Biochemist: Which surface does the nanobody cover? The target is a STAS/SEC14 domain-containing protein from Gammaproteobacteria, possibly a single domain of it.

Target: MKGQITITHEGDHIKVLADGEKSYQFAEALWSQVIDECQKNQCFNVLGIATTTVPIETYDALEMADLFERLEIDGQYRIAWVEMNPEAYRTIFFIESVLSNRGLPGRVFLEVEEARNWLLKASHS

Starting nanobody: EVQLVESGGGLVQTGDSLRLSCAASGSISNIYIMAWFRQAPGKQRELVARVFDSGFTDYADFAKVRFTISRDTAKQTVYLQMSSLRPEDTAVYYCAVLRKGRYYWGQGTQVTVSS

The two are predicted to dock like this:
């Protein structure tokens, strides 16, 4: 596995910076570490930011949904994931549709501020 | 419904090696992740290592060099080989399996490393 994962608890959410090569094993490490931090801090709002330049593809969305199911990530989690590569926009609705159709949490954004606003609006209720 | 039984803890000297094992039993099928955590006196429980059903492993920084996690899928058993033990490794070591986004824990086994 090649990459850097930085996870910090910022009070009302867990912030995740993911920089590295896309791989299923990288994603396994990433999301299991996120679960660790959420459980430790009893905070289930997650803001994830991918800093790679490689565009997300349709098969990546299917792999992510499979991983969430295997990790049994459920509606306890509120997840906003930011894809900084503009090419990812073409697959955003597909990604969200795949997650929603399987009852899995997660929204995908192209901008950090939009993601943060969506994430924290729910946490104020 | 899941039973986790740790063994292999004990009192050892600095520099010694120790092997922990944990057997999972009960209504368990398709265990995706097995892991070891530890809790030293006055500290929060922390990850030592985890192993996925593929054999992929993920280690805490302090464990990467001196500890090795492995699993025997047929026996639903996870192992932690600890080498070059130091007094700061003194802790209760907990076996864990990940289910429904949460860890389920064994009772723990004490490891004490004397100087």
């Amino acid at each position: 596995m090649k990459g850097q994962i930085t996870i910090t608890h910022e009070g009302d959410h867990i912030k995740v910076l993911a920089d590295g090569e896309k791989s299923y094993q990288f994603a396994e490490a990433l999301w299991s570490q996120v679960i660790d931090e959420c459980q430790k801090n009893q905070c289930f709002n997650v803001l994830g930011i991918a800093t790679t330049t490689v565009p997300i593809e349709t098969y990546d969305a299917l792999e992510m949904a499979d991983l969430f199911e295997r990790l049994e990530i459920d509606g306890q989690y509120r997840i906003a994931w930011v894809e900084m590569n503009p090419e990812a926009y073409r697959t955003i609705f597909f990604i969200e549709s795949v997650l929603s159709n399987r009852g899995l949490p997660g929204r995908v954004f192209l901008e950090v501020e939009e993601a943060r606003n969506w994430l924290l609006k729910a946490s104020h209720s | 419904e899941v039973q986790l039984v740790e063994s292999g803890g004990g009192l050892v000297q600095t520099g010694d090696s120790l092997r922990l094992s944990c057997a999972a039993s009960g209504s368990i099928s398709n265990i995706y992740i097995m892991a070891w955590f530890r809790q030293a006196p006055g500290k929060q429980r922390e990850l030592v290592a985890r192993v996925f059903d593929s054999g992929f492993t993920d280690y805490a920084d302090f464990a990467k060099v001196r500890f090795t996690i492995s699993r025997d899928t047929a026996k639903q058993t996870v192992y932690l080989q600890m080498s070059s033990l130091r007094p700061e490794d003194t802790a209760v070591y907990y076996c864990a399996v990940l289910r429904k986004g949460r860890y389920y824990w064994g009772q723990g086994t004490q490891v004490t490393v004397s100087s």

Structural biologist: It covers a helical face from target Y24 to K40, a second helical stretch around L67, R70 and L71, and the loop from E72 to Y77. Nanobody residues are numbered sequentially. All structures and effects here are computed, and none is confirmed by experiment.

Biochemist: With the starting nanobody as the baseline, what does F52→H in CDR2 do?

Structural biologist: F52 rests against target E28. Predicted affinity is much lower, and no reliable complex emerges. The smaller, more polar ring probably covers that patch of helix less well.

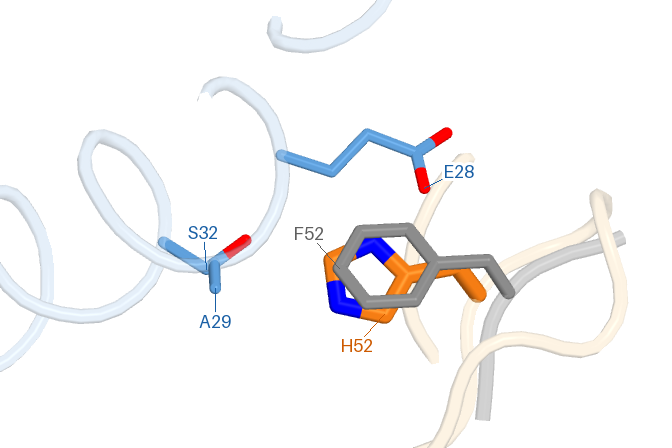
F52→H near target E28, A29 and S32, with the old side chain gray, the new one orange and target residues blue. These views use one predicted model apiece and draw its polar contacts as dashes; some don't hold up in repeat predictions, and the text doesn't count them.

Biochemist: What about Y32→F/G101→Y/R102→K?

Structural biologist: In CDR1, Y32 hydrogen-bonds to target E28 and lies against L67, R70 and L71. In CDR3, the G101 backbone bonds to target Q39, L71, E72 and Y77, while R102 grazes Q39. The predicted loss is large. Without a dependable binding mode, I cannot divide the blame among these mutations.

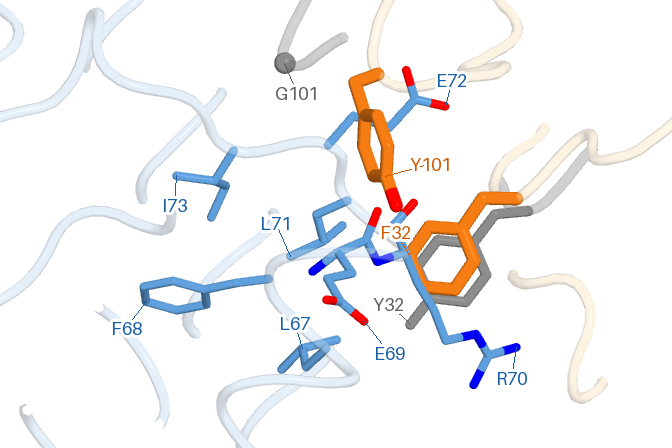
G101→Y and Y32→F overlaid on the baseline pose, beside target L67 to I73.

Biochemist: And D58→L in CDR2?

Structural biologist: D58 hydrogen-bonds to target Q33. Predicted affinity increases, so this candidate becomes the baseline. L58 settles against target A29, which binder F56 stops touching. A nonpolar side chain plausibly suits that alanine and costs less to bury than a carboxylate.

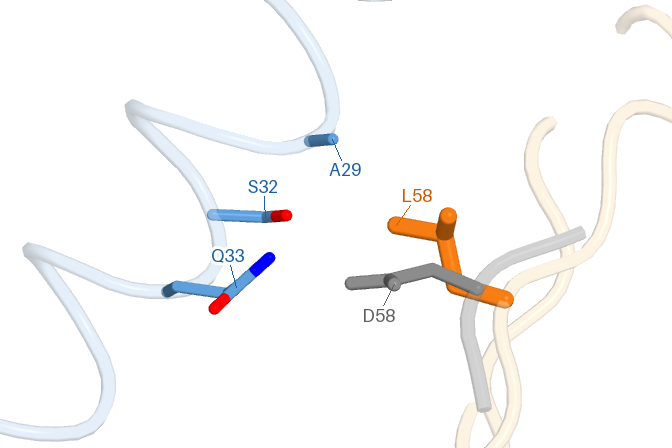
D58→L beside target A29, S32 and Q33.

Biochemist: How does R50→L/F52→W/K100→L fare?

Structural biologist: R50 in CDR2 touches target S32 and forms a salt bridge with D36. F52 meets E28, and K100 in CDR3 lies along E72, bonding through its backbone. The combination is expected to reduce affinity sharply. Its placement is uncertain, and no single mutation can be held responsible.

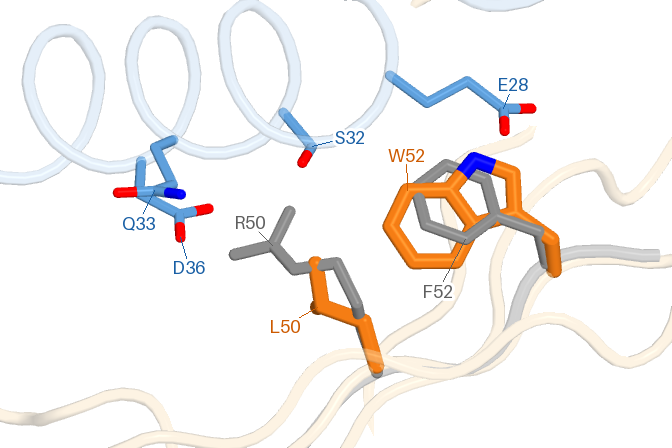
F52→W and R50→L overlaid on the baseline pose, near target E28, S32, Q33 and D36.

Biochemist: What happens with Y32→N?

Structural biologist: The tyrosine links target E28 with L67, R70 and L71. Predicted affinity decreases steeply, leaving no trustworthy pose. Asparagine can hydrogen-bond, but is probably too short to span both helices.

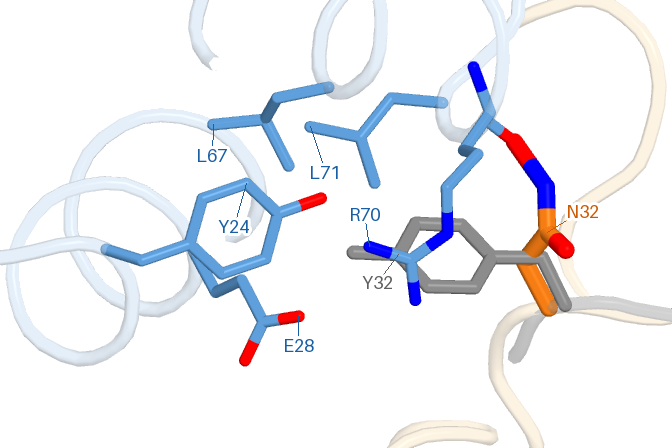
Y32→N among target Y24, E28, L67, R70 and L71.

Biochemist: And S29→F in CDR1?

Structural biologist: S29 makes no consistent contact with the target. Predicted affinity is lower. The phenylalanine finds no steady partner either, so the contacts leave this unexplained.

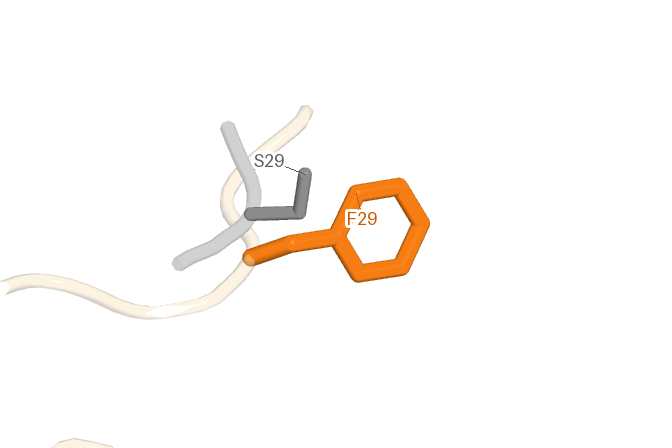
S29→F, with no target residue close enough to draw.

Biochemist: What does Y32→K/F56→Q/R102→G do?

Structural biologist: Y32 bridges the helices, F56 in CDR2 covers target Q25 and E28, and R102 brushes Q39. This gives a large predicted loss, with no convincing complex. Removing aromatic surface may be the cause, though the mutations cannot be separated.

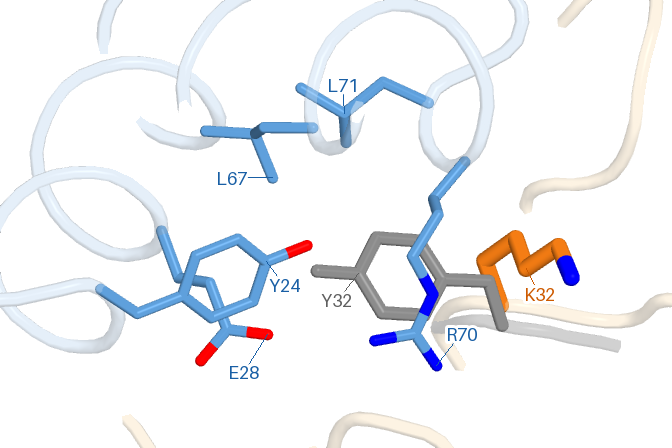
Y32→K overlaid on the baseline pose, near target Y24, E28, L67, R70 and L71.

Biochemist: What about Y103→G in CDR3?

Structural biologist: In this baseline, Y103 only skims target D36. Predicted affinity is far lower, and the nanobody has no reliable placement. So light a contact hardly explains that; perhaps the ring also supports the shape of CDR3.

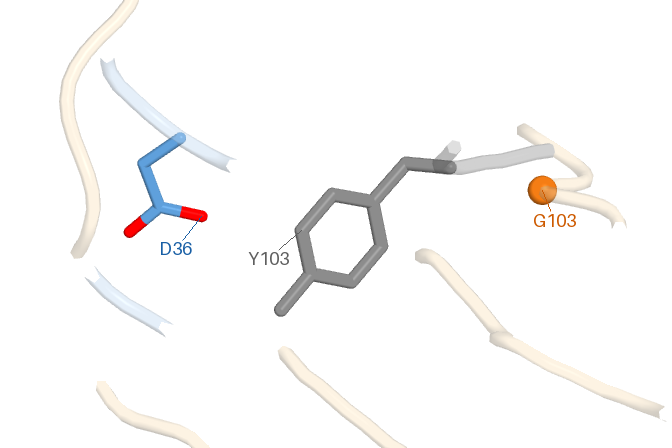
Y103→G overlaid on the baseline pose, beside target D36.

Biochemist: And L98→E, in the same loop?

Structural biologist: L98 sits against target I35. The mutation is expected to reduce affinity greatly. No credible pose remains, probably because a polar, charged group is ill suited to that hydrophobic spot.

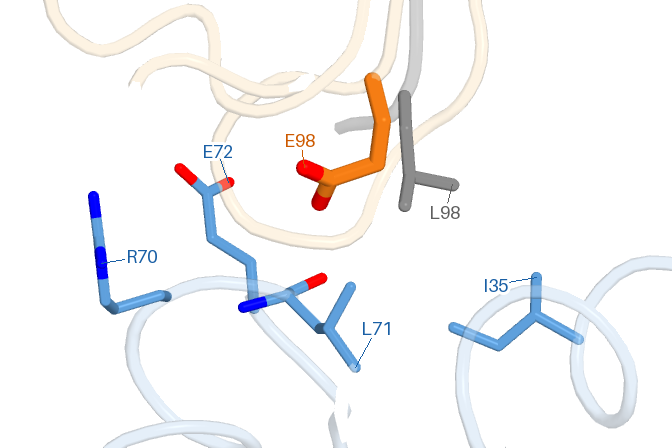
L98→E overlaid on the baseline pose, near target I35, R70, L71 and E72.

Biochemist: How does Y32→F do alone?

Structural biologist: The Y32 hydroxyl bonds to target E28 while its ring meets L67, R70 and L71. Predicted affinity decreases markedly, and the binding mode becomes uncertain. Only the hydroxyl is removed, which suggests that this position needs the hydrogen bond as well as the ring.

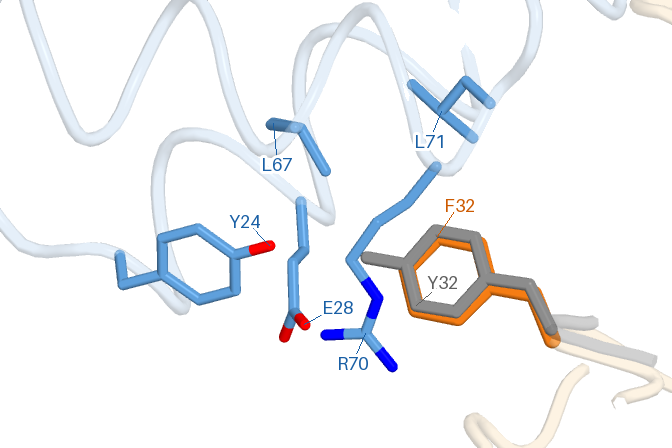
Y32→F among target Y24, E28, L67, R70 and L71.

Biochemist: What about R99→Y in CDR3?

Structural biologist: R99 makes only glancing contact with target E72. The predicted loss is large. Y99 has no lasting contact with the target. Losing a positive charge near E72 may matter, but the contacts say little.

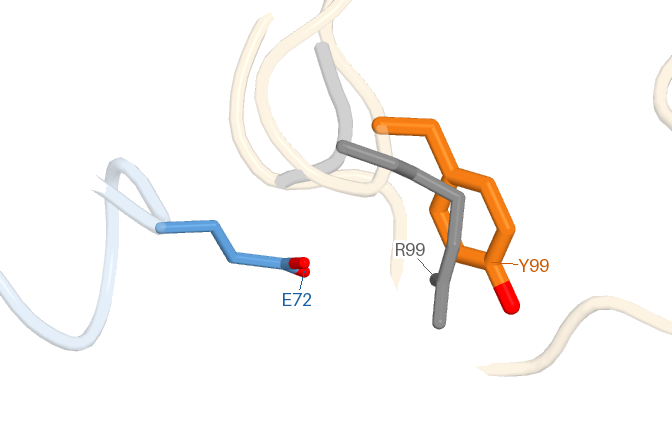
R99→Y near target E72.

Biochemist: And R50→P?

Structural biologist: R50 has its contact with target S32 and its salt bridge to D36. Predicted affinity is higher, and this becomes the baseline. P50 still touches S32. Binder F37, in the framework, now meets target D36, F56 regains A29, and L98 reaches L71. Meanwhile K100 no longer leans on E72, and G101 loses its bond to Q39. Replacing the long arginine with a compact residue may let the surfaces settle closer, outweighing the salt bridge.

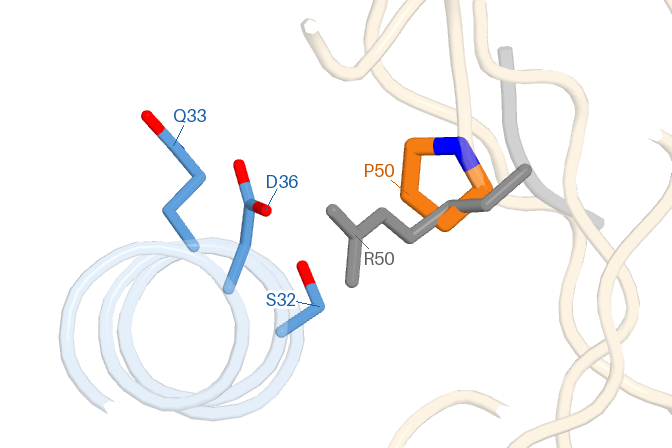
R50→P beside target S32, Q33 and D36.

Biochemist: What comes of S29→F/I33→L/L58→I?

Structural biologist: Binder S29 has no steady partner, I33 in CDR1 lightly touches target S32 and L71, and L58 now lies against A29 and Q33. There is a predicted gain, so all these mutations carry forward. F29 remains without a partner, L33 keeps the same light contacts, and I58 meets target M1 and A29. That nonpolar fit could help, but no mutation earns the credit individually, and S29→F alone was unfavorable in an earlier baseline.

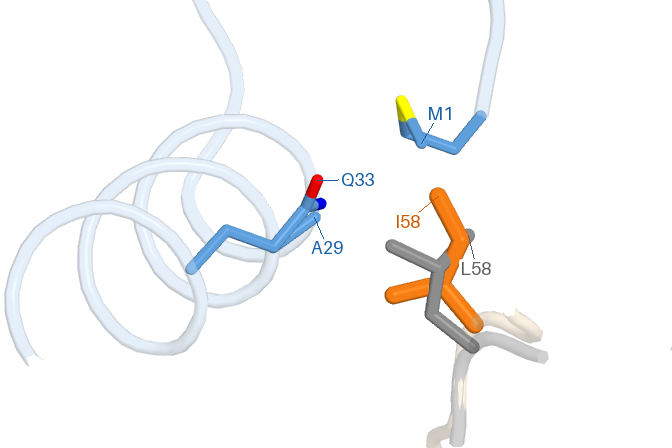
L58→I beside target M1, A29 and Q33.

Biochemist: What about L98→S?

Structural biologist: L98 now touches both target I35 and L71. Predicted affinity is much lower, with no dependable complex. Serine is uncharged yet fares poorly like glutamate, so hydrophobic bulk is the likely requirement.

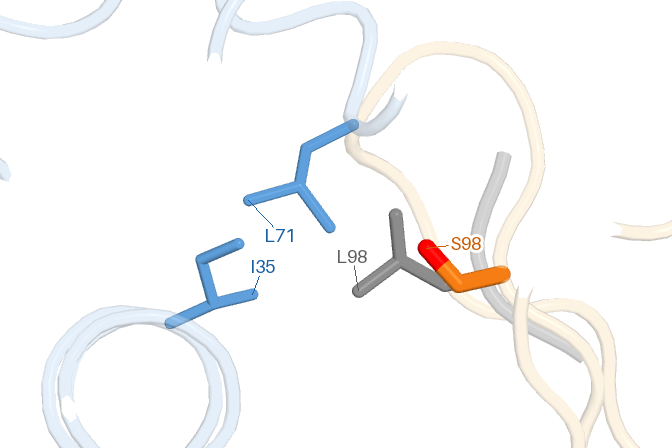
L98→S overlaid on the baseline pose, near target I35 and L71.

Biochemist: And Y32→E/I58→T/Y103→V?

Structural biologist: Y32 ties target E28 to the L67 helix, and I58 covers M1 and A29. Y103 now lies along I35 and D36, hydrogen-bonding to the S32 backbone and, through its own backbone, to Q39. Predicted affinity decreases, and the nanobody adopts a different pose. E32 forms a salt bridge with target K15 and touches L17, but sits near the like-charged E10. T58 bonds to target T53, and V103 meets M84 and V112. Together, the mutations seem to remove the anchors for the original site.

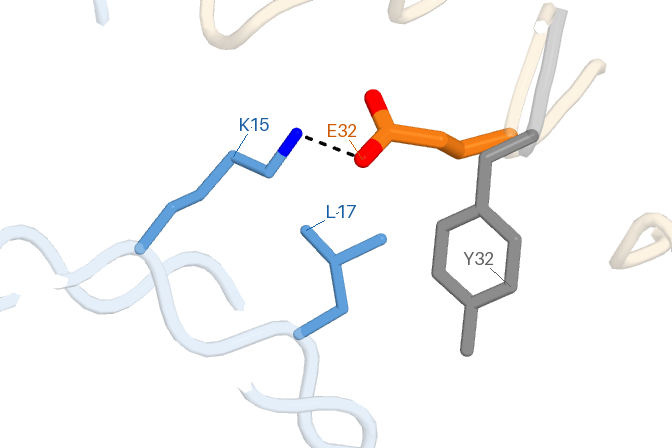
Y32→E near target K15 and L17, with the old binder overlaid on the new pose.

Biochemist: What does F56→L do?

Structural biologist: F56 spreads across target M1, Q25, E28 and A29. This is expected to reduce affinity substantially, and the pose cannot be trusted. Leucine is also hydrophobic, so the broad, flat ring is probably what counts.

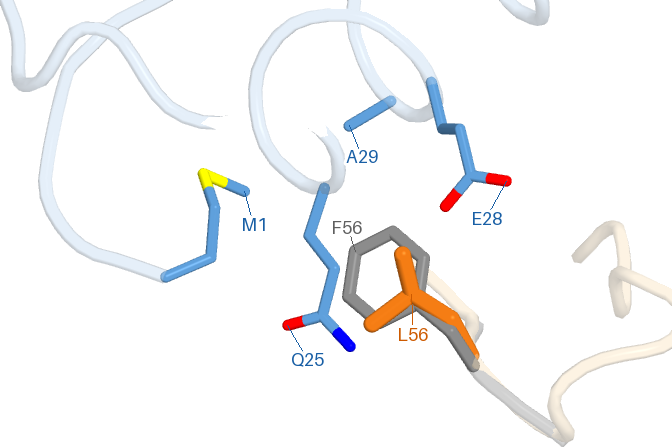
F56→L overlaid on the baseline pose, near target M1, Q25, E28 and A29.

Biochemist: How about F56→T/R99→Y/Y103→M?

Structural biologist: F56 covers that same patch, R99 grazes target E72, and Y103 engages S32, I35, D36 and Q39. The result is a large predicted loss with no settled binding mode. Each position has already proved sensitive on its own, so any of them could contribute.

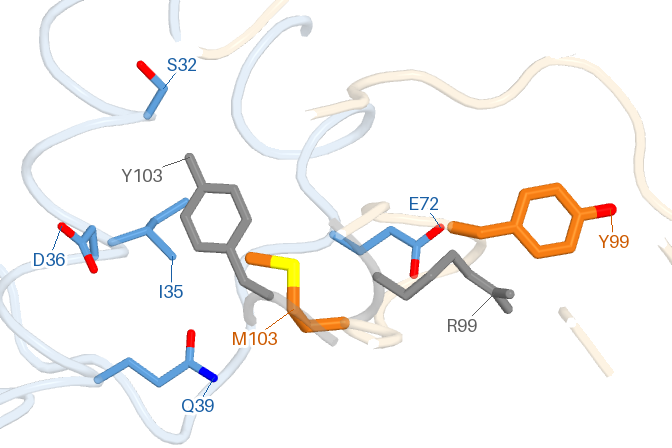
Y103→M and R99→Y overlaid on the baseline pose, near target S32, I35, D36, Q39 and E72.

Biochemist: And G101→Y by itself?

Structural biologist: The G101 backbone bonds to the backbone of target L71 and E72, and also to Y77. Predicted affinity is far lower, and no reliable complex forms. Such a close approach probably leaves no room for a bulky ring, and may need a backbone shape that glycine adopts easily.

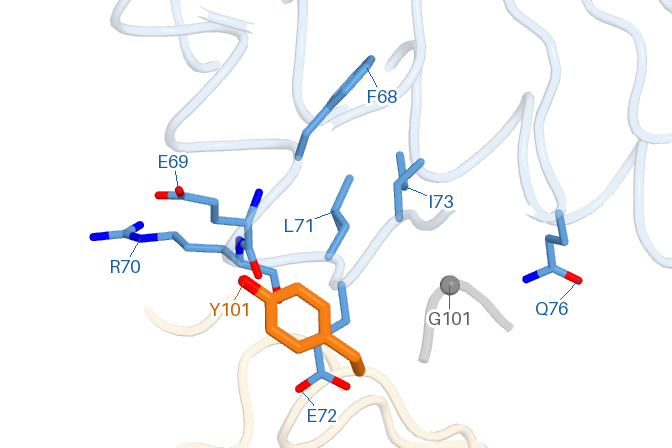
G101→Y overlaid on the baseline pose, beside target F68 to I73 and Q76.

Biochemist: Which candidate is best overall?

Structural biologist: It is the one carrying S29→F/I33→L/R50→P/D58→I relative to the start. Its predicted affinity is much higher, and its interface is modelled with confidence.

Final nanobody: EVQLVESGGGLVQTGDSLRLSCAASGSIFNIYLMAWFRQAPGKQRELVAPVFDSGFTIYADFAKVRFTISRDTAKQTVYLQMSSLRPEDTAVYYCAVLRKGRYYWGQGTQVTVSS

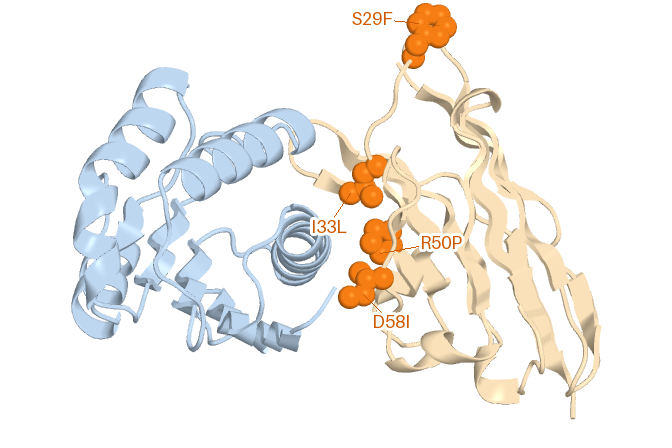
The final complex, with the target pale blue, the binder pale orange and side chains that differ from the start as orange spheres.

Biochemist: So what does this target want from a binder?

Structural biologist: The predictions favor a tyrosine at binder position 32, with its hydroxyl on target E28 and its ring against L67, R70 and L71. They favor phenylalanines at 52 and 56 over the E28 region, compact proline at 50 beside S32, and leucine or isoleucine at 58 against A29. In CDR3, they favor leucine at 98 against target I35 and L71, arginine at 99, glycine at 101 for backbone pairing with L71 and E72, and tyrosine at 103 along I35 and D36.

They argue against shrinking those aromatics, removing the Y32 hydroxyl, making position 98 polar or crowding position 101. Close nonpolar fit and well-placed hydrogen bonds appear to matter more here than keeping the salt bridge to target D36.